Designing a nanobody against the DOMON domain of tyramine beta-hydroxylase

The target is the DOMON domain of Caenorhabditis elegans tyramine beta-hydroxylase.

Target sequence: TNVTVKWHTDYERQLVDFSIWFGASTPDVLFLGFSDFGDTNNSDVLMYYNSKKEIKDAYTNRDFKITSDLQQDFQLLRKRKDHIVVRRKLTTCDSRDYAFLPGTTQFYIAAS

Starting nanobody, numbered sequentially along the chain: QVQLVESGGALVQPGGSLRLSCAASGFTSSLYIMRWYRQAPGKEREWVAGILSAAGRISYEDSVKGRFTISRDDARNTVYLQMNSLKPEDTAVYYCAKNDFTEDRPLYDYWGQGTQVTVSS

Structure prediction before any mutation:
């Protein structure tokens, strides 16, 4: 799978948009994780389910147990055959969420 | 339905090695999380190691780091736990658990029945 992720930060509004392009084939499920470089036992997780065009917020600890996020931090802004756009705040009131700062936040992606 | 079967448990001497297998059937997704747990008699089940498949992320509990290695063979639908430098405190029933992120059960864990590892002279 050749998924491409681009992002744009609006510091005035404290928002970040992720544009996620699926490449040659549309996935059944897309897993996007966010963690700090070199020092995270946690990941903020977004799962995108293509059949219903829906997202689910979750998080993990070092044990890889996936737990539902009680507050939904991501908003699905656009859904197309070849890509989606999701938005969240750079920071939230949820103590488990990461602040998205240039140079410190890493992400990883997996698709089926 | 997904079924998980652990195998490879045995009686070994301290310092020995074992390789455990967790074979899955009824499941075809390339995106999954597989975790190993262990439970000694009278104790709570504890996490040992985990792998997120397509992203290649692996994590270990501190007491096994450097001695245990998780790996996978997707062609055989199997995840392995290579255990080296075994100690008596590693004695336990080892379980695998799998989450395949299906839309119907996105956070559901499937569990195997366990395989016994005994480290004793």
């Amino acid at each position: 799978t050749n998924v491409t992720v681009k992002w744009h930060t609006d510091y005035e509004r404290q928002l970040v948009d992720f544009s996620i392009w699926f490449g040659a084939s549309t996935p059944d499920v897309l897993f996007l994780g966010f963690s700090d470089f070199g020092d995270t036992n946690n990941s903020d997780v977004l799962m995108y389910y293509n059949s219903k065009k829906e997202i689910k917020d979750a998080y993990t600890n070092r044990d890889f147990k996936i737990t539902s996020d009680l507050q939904q931090d991501f908003q699905l802004l656009r859904k197309r055959k070849d890509h989606i756009v999701v938005r969240r705040k750079l920071t939230t009131c949820d103590s488990r969420d990461y602040a998205f700062l240039p140079g410190t936040t890493q992400f990883y992606i997996a698709a089926s | 339905q997904v079924q998980l079967v652990e195998s490879g448990g045995a009686l070994v001497q301290p310092g020995g090695s074992l390789r455990l297998s967790c074979a899955a059937s009824g499941f075809t997704s390339s995106l999954y999380i597989m975790r190993w747990y262990r439970q000694a008699p009278g104790k709570e089940r504890e996490w040992v190691a985990g792998i997120l498949s397509a992203a290649g992320r692996i994590s270990y509990e501190d007491s096994v780091k450097g001695r245990f290695t998780i790996s996978r063979d997707d062609a055989r639908n199997t995840v392995y736990l290579q255990m080296n430098s075994l100690k008596p405190e590693d004695t336990a029933v080892y379980y695998c658990a799998k989450n395949d992120f299906t839309e119907d059960r996105p956070l559901y864990d499937y569990w195997g029945q366990g395989t016994q590892v005994t480290v004793s002279s």

All structures and effects on binding described here are a model's predictions, not laboratory measurements.

Problem: Binder F101, in CDR3, rests against target F31, M47 and I66, and its backbone hydrogen-bonds to target Y49. What does F101→L do?

Solution: The design ranks better and becomes the incumbent. Leucine keeps target F31 and the bond to Y49 but leaves M47 and I66. Binder T102 now reaches target V29, while binder E103 loses contacts. The smaller side chain may let the loop settle more comfortably.

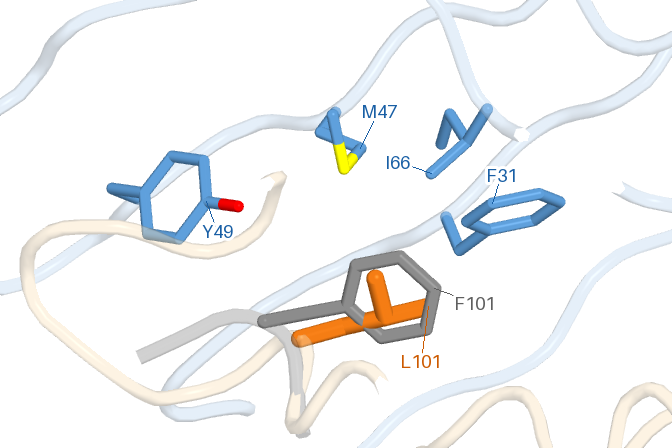
F101→L beside target F31, M47, Y49 and I66, with the old side chain gray, the new one orange and target residues blue. Each close-up shows one of several predicted models, with close polar atoms joined by dashes; a bond that most other predictions lack is treated as absent in the text.

Problem: Binder T28, in CDR1, has no lasting contact; in CDR3, N99 grazes target I66 and L101 meets target F31 and Y49. How does T28→I + N99→L + L101→I fare?

Solution: It ranks worse. Binder I28 stays free and L99 leans on target I66, but binder I101 lacks the backbone bond to target Y49. Isoleucine's branching near the backbone may disturb the loop, though no substitution is isolated.

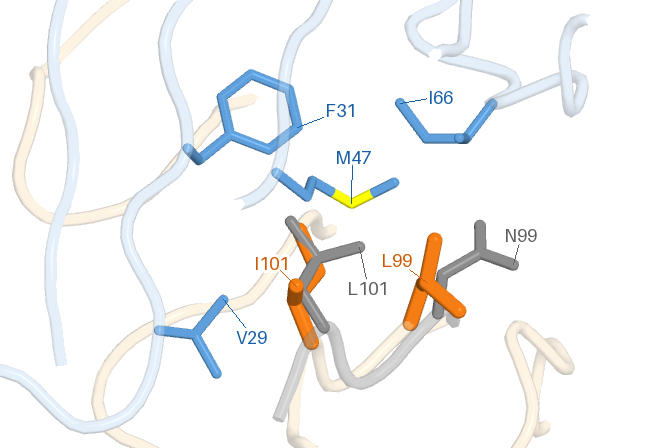
L101→I + N99→L with target V29, F31, M47 and I66.

Problem: Binder L31, in CDR1, touches target V29, F31, A110 and S112. In CDR2, R57 lies against target F64 and Y108, and binder I58 brushes that same F64. What follows from L31→M + R57→F + I58→M?

Solution: The modelled interface deteriorates. Binder M31 adds target L30 and A111, binder F57 trades target F64 for F100 and P102, and binder M58 stays peripheral. Framework W47 loses its hydrogen bond to the backbone of target D63, so the added contacts may come at the cost of a shifted fit.

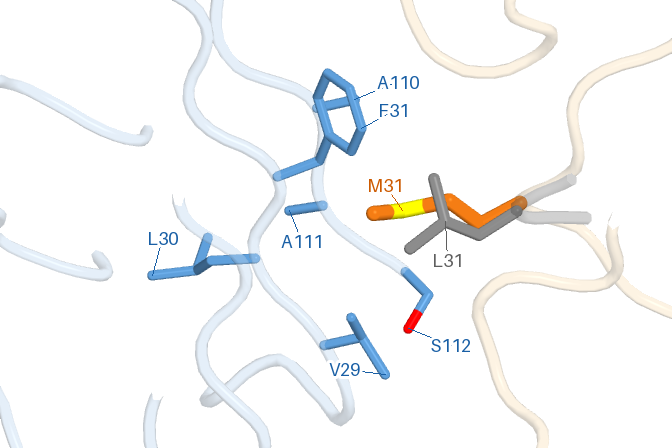
L31→M among target V29, L30, F31, A110, A111 and S112.

Problem: Binder A54, in CDR2, only skims target A110. Does A54→G matter?

Solution: The ranking is about the same, and the incumbent stays. Glycine skims the same residue. Binder D104 gains a salt bridge to target K52, while binder I33, R57 and S59 slip off target F64. The methyl group seems dispensable.

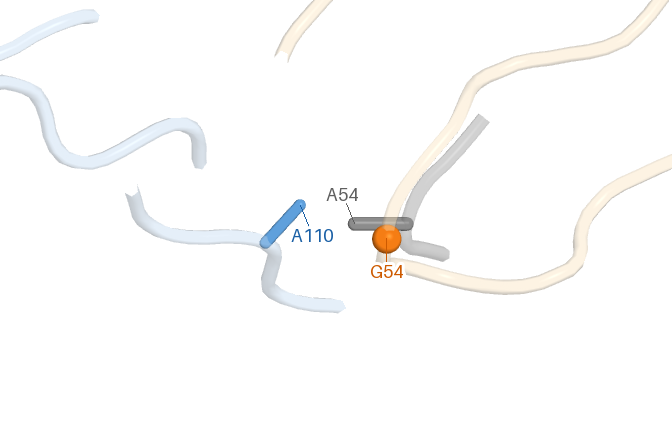
A54→G next to target A110.

Problem: Binder L52, in CDR2, sits against the rings of target F31 and Y108. What happens with L52→Q?

Solution: By the model, binding is about as likely as before, so leucine stays. Glutamine hydrogen-bonds to target T60 and Y108 and touches F64. These polar bonds plausibly repay the lost hydrophobic contact.

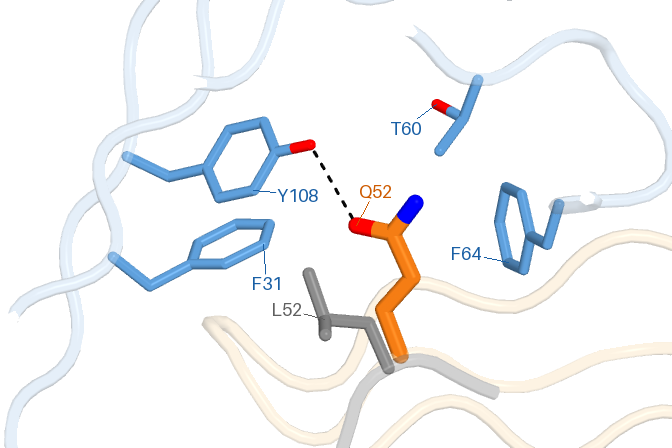
L52→Q with target F31, T60, F64 and Y108.

Problem: Binder L107, in CDR3, lies along the target strand at I66, T67 and S68. How does L107→R compare?

Solution: The model makes it less likely to bind. Arginine hydrogen-bonds to target S68 and the backbone of I66, but binder L31 comes away from target F31 and A110. The new bonds may not cover that loss and the cost of taking water from a charged group.

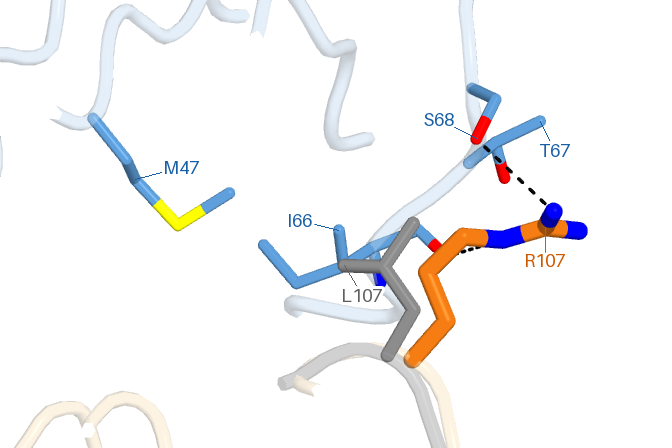
L107→R with target M47, I66, T67 and S68.

Problem: Binder I33, in CDR1, contacts target F64 and I66. In CDR2, A54 grazes target A110, and binder A55 grazes target Y108, I109 and A110. What comes of I33→W + A54→M + A55→L?

Solution: It ranks far worse. The model cannot place the nanobody reliably, leaving no contacts to interpret. Crowding is a reasonable guess, since every side chain grows, but the blame cannot be divided.

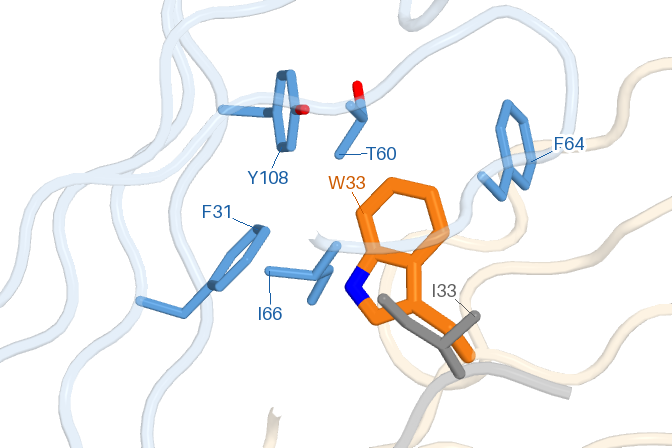
I33→W with target F31, T60, F64, I66 and Y108.

Problem: In CDR2, binder L52 meets target F31 and Y108, while binder I58 hardly reaches target F64. Where does L52→R + I58→M rank?

Solution: Far worse, and without a dependable bound arrangement. Glutamine is tolerated at position 52, so arginine's charge or length is a likelier culprit than polarity itself. The methionine may also contribute.

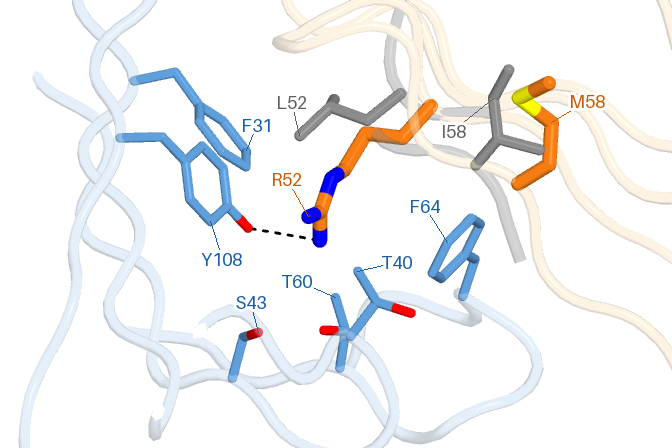
L52→R + I58→M with target F31, T40, S43, T60, F64 and Y108.

Problem: Binder L31 spans target V29, F31, A110 and S112. What does its isomer do in L31→I?

Solution: The design ranks worse. Isoleucine touches target A110, A111 and S112 but gives up V29 and F31. With size unchanged, shape probably matters: leucine branches farther from the backbone and seems better able to bridge these strands.

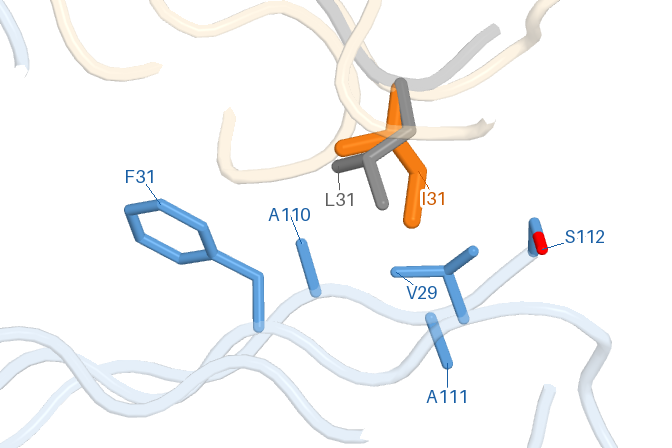
L31→I with target V29, F31, A110, A111 and S112.

Problem: Binder R35, in CDR1, touches target D63, F64 and K65, despite sharing the lysine's charge. Binder S59, in CDR2, touches target F64 and hydrogen-bonds to target N41 and the backbone of R62. What does R35→Y + S59→Y bring?

Solution: Binding becomes far less likely, by the model, which finds no trustworthy placement. Any relief of charge repulsion is apparently outweighed, perhaps by the bulk of the rings or the loss of serine's bonds.

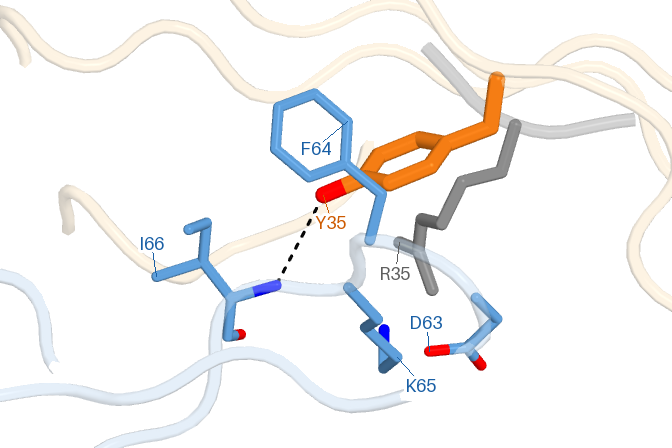
R35→Y with target D63, F64, K65 and I66.

Problem: Binder P106, in CDR3, nestles against target Y49 and K56. What is the effect of P106→Q?

Solution: The modelled interface deteriorates. Glutamine keeps those partners and adds target M47, but binder L101 loses its backbone bond to target Y49, and binder L31 leaves target F31 and S112. Proline's rigidity may hold the loop in a useful shape.

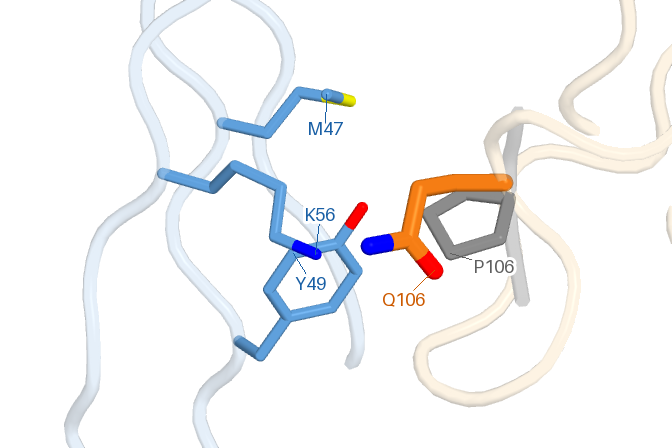
P106→Q with target M47, Y49 and K56.

Problem: Binder S30, in CDR1, has no consistent partner, and binder L107 runs along target I66, T67 and S68. How does S30→R + L107→Y turn out?

Solution: The modelled interface improves, and both substitutions enter the incumbent. Tyrosine keeps leucine's partners and extends to target M47 and A58, while binder R30 remains unengaged. The broad ring covering more of the strands is the likelier cause, though it is not tested alone.

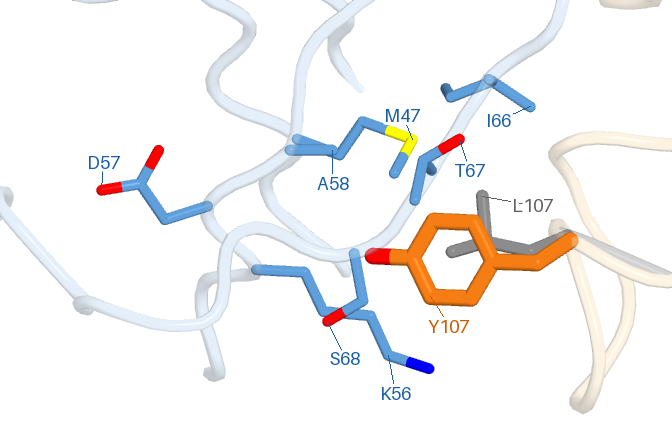
L107→Y with target M47, A58, I66, T67 and S68 among the residues drawn.

Problem: Binder A55, in CDR2, lies just within reach of target Y108, I109 and A110. What does A55→L do alone?

Solution: It ranks worse. Leucine presses on those residues and target F31, but binder L31 loses target A110 and S112. The two leucines may compete for the same patch.

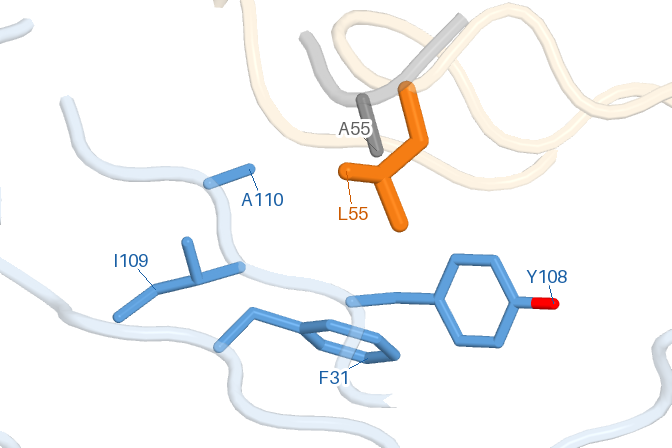
A55→L with target F31, Y108, I109 and A110.

Problem: In the incumbent, binder A54 touches target A110, binder N99 touches target I66, and binder E103, in CDR3, brushes target Y49. What about A54→G + N99→V + E103→D?

Solution: This design is more likely to bind, by the model, and becomes the incumbent. Binder G54 skims target I109, A110 and A111, and binder V99 and D103 keep their predecessors' partners. Framework Y37 and W47 gain target D63 and N41, respectively. Valine may suit the nonpolar I66 of the target better than asparagine does, but only the glycine has been tried alone, with little effect.

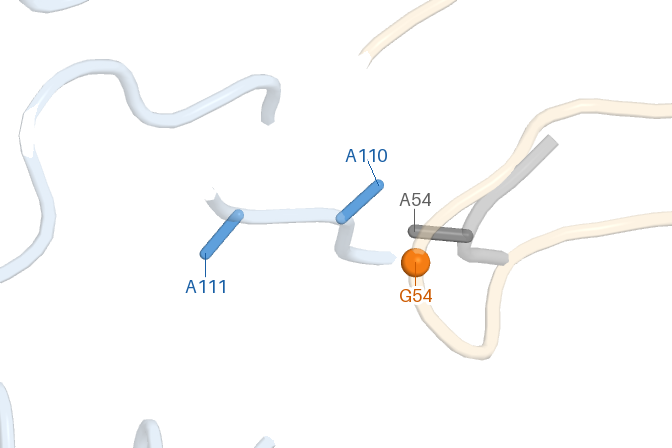
A54→G beside target A110 and A111.

Problem: Binder R57 now lies against target T40, F64 and Y108 and hydrogen-bonds to the backbone of T40. What does R57→I change?

Solution: The ranking hardly moves, and the incumbent stands. Isoleucine releases target T40 but keeps F64 and Y108. This suggests that arginine serves here largely through its hydrocarbon stem.

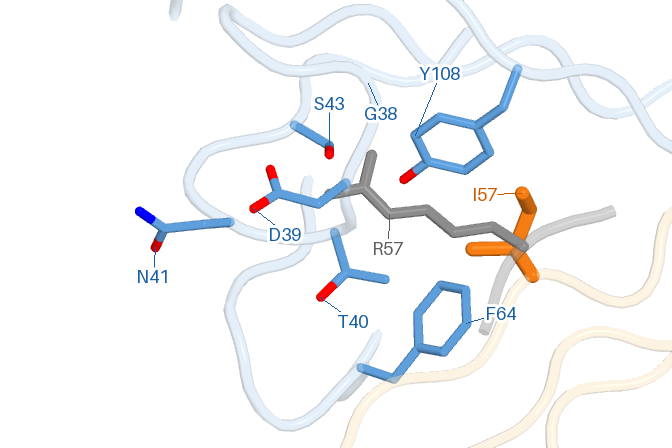
R57→I with target T40, F64, Y108 and their neighbours.

Problem: Binder G54 faintly contacts target I109, A110 and A111, while binder R57 engages target T40, F64 and Y108. How does G54→W + R57→W fare?

Solution: The modelled interface deteriorates sharply. Binder W54 meets target F31 and A110, and binder W57 meets target D39, T40 and Y108, but binder L31 loses target A110 and A111. The large rings may wedge CDR1 away from its site.

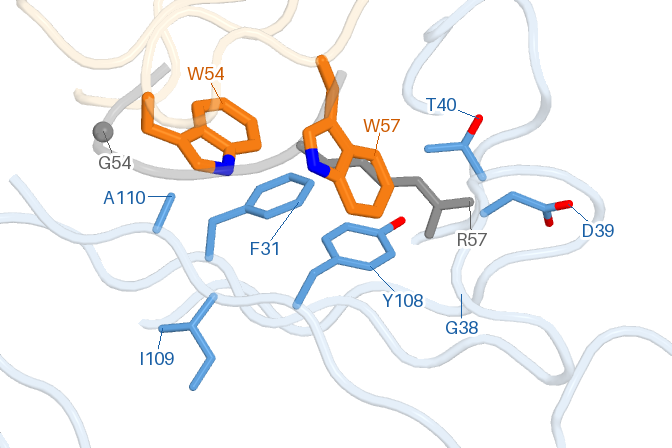
G54→W + R57→W with target F31, D39, T40, Y108, A110 and nearby residues.

Problem: Binder L31 touches target V29, A110 and A111. In CDR3, D104 touches target Y49 and forms a salt bridge with K52, and binder Y107 covers target K56, I66 and T67. What results from L31→Y + D104→Y + Y107→I?

Solution: The design ranks far worse. Binder Y104 hydrogen-bonds to target E54 and K56 but forfeits the salt bridge. Binder Y31 shifts to target I109 and A111, and binder I107 holds target M47 and I66. Losing the charge pair, leucine's fit or the ring's coverage could each contribute.

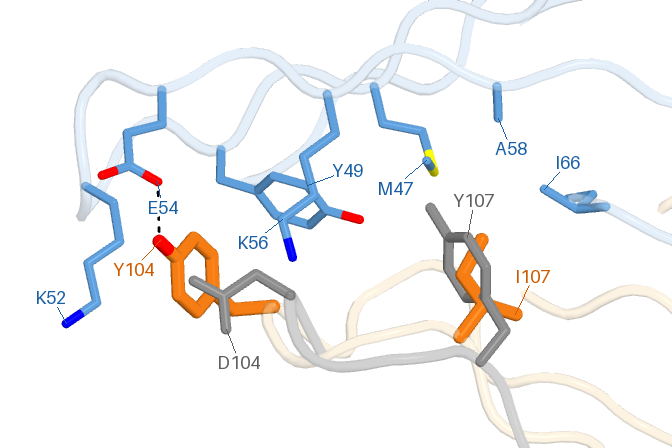
D104→Y + Y107→I with target M47, Y49, K52, E54, K56, A58 and I66.

Problem: Binder I33 rests on target F64 and I66, binder R35 on target F64 and the like-charged K65, and binder Y107 on target K56, I66 and T67. What does I33→M + R35→D + Y107→D do?

Solution: The model finds it far less likely to bind and settles on no convincing complex. Aspartates might complement the target's lysines, but they are probably too short and polar to cover its F64 and I66. The methionine's share is unknown.

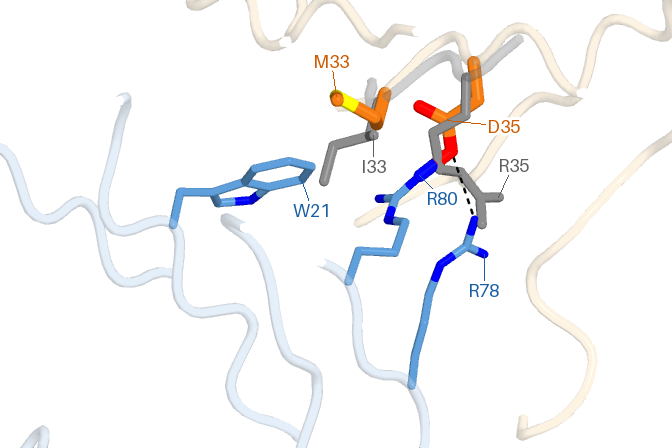
I33→M + R35→D, with the old binder laid onto the new pose, near target W21, R78 and R80.

The best design overall carries S30→R + A54→G + N99→V + F101→L + E103→D + L107→Y. It ranks far better than the start, and its interface is predicted with confidence.

Final sequence: QVQLVESGGALVQPGGSLRLSCAASGFTSRLYIMRWYRQAPGKEREWVAGILSGAGRISYEDSVKGRFTISRDDARNTVYLQMNSLKPEDTAVYYCAKVDLTDDRPYYDYWGQGTQVTVSS

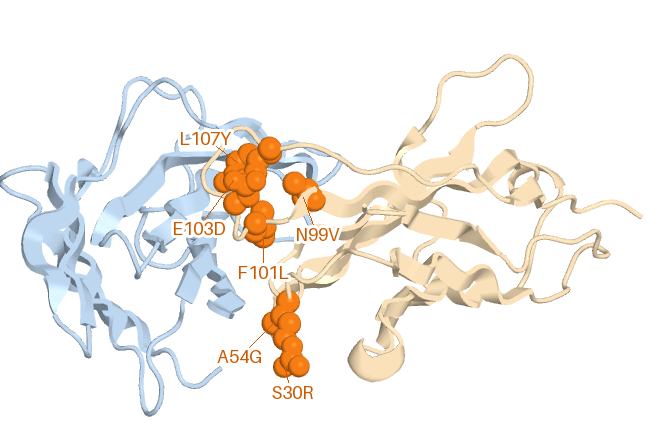
The whole final complex, with the target pale blue, the binder pale orange and side chains that differ from the start as orange spheres.

What, then, does this target want? The predictions favor closely fitted, mostly nonpolar cover for target V29, F31, F64, I66, Y108 and A110. On the binder, that means leucine at 31 and 101, isoleucine at 33, and leucine at 52, where glutamine does about as well. Valine at 99 and tyrosine at 107 fit this pattern, although each arrives with other substitutions. Position 54 is best kept small, 55 as alanine and 106 as proline, while 57 accepts arginine or isoleucine.

Around that core, the favored model pairs binder D104 with target K52 and binder D109 with target K65. Binder S59 hydrogen-bonds to target N41, framework W47 bonds to the backbone of target D63, and binder R35 stays against target F64 despite the nearby lysine.

The predictions discourage added bulk at binder 54 and 55, new charges at 52 and 107, and replacing L31 or R35, though much of this evidence comes from combined substitutions. Extra contacts at one position often accompany a worse ranking when established contacts elsewhere, especially those of binder L31, are lost.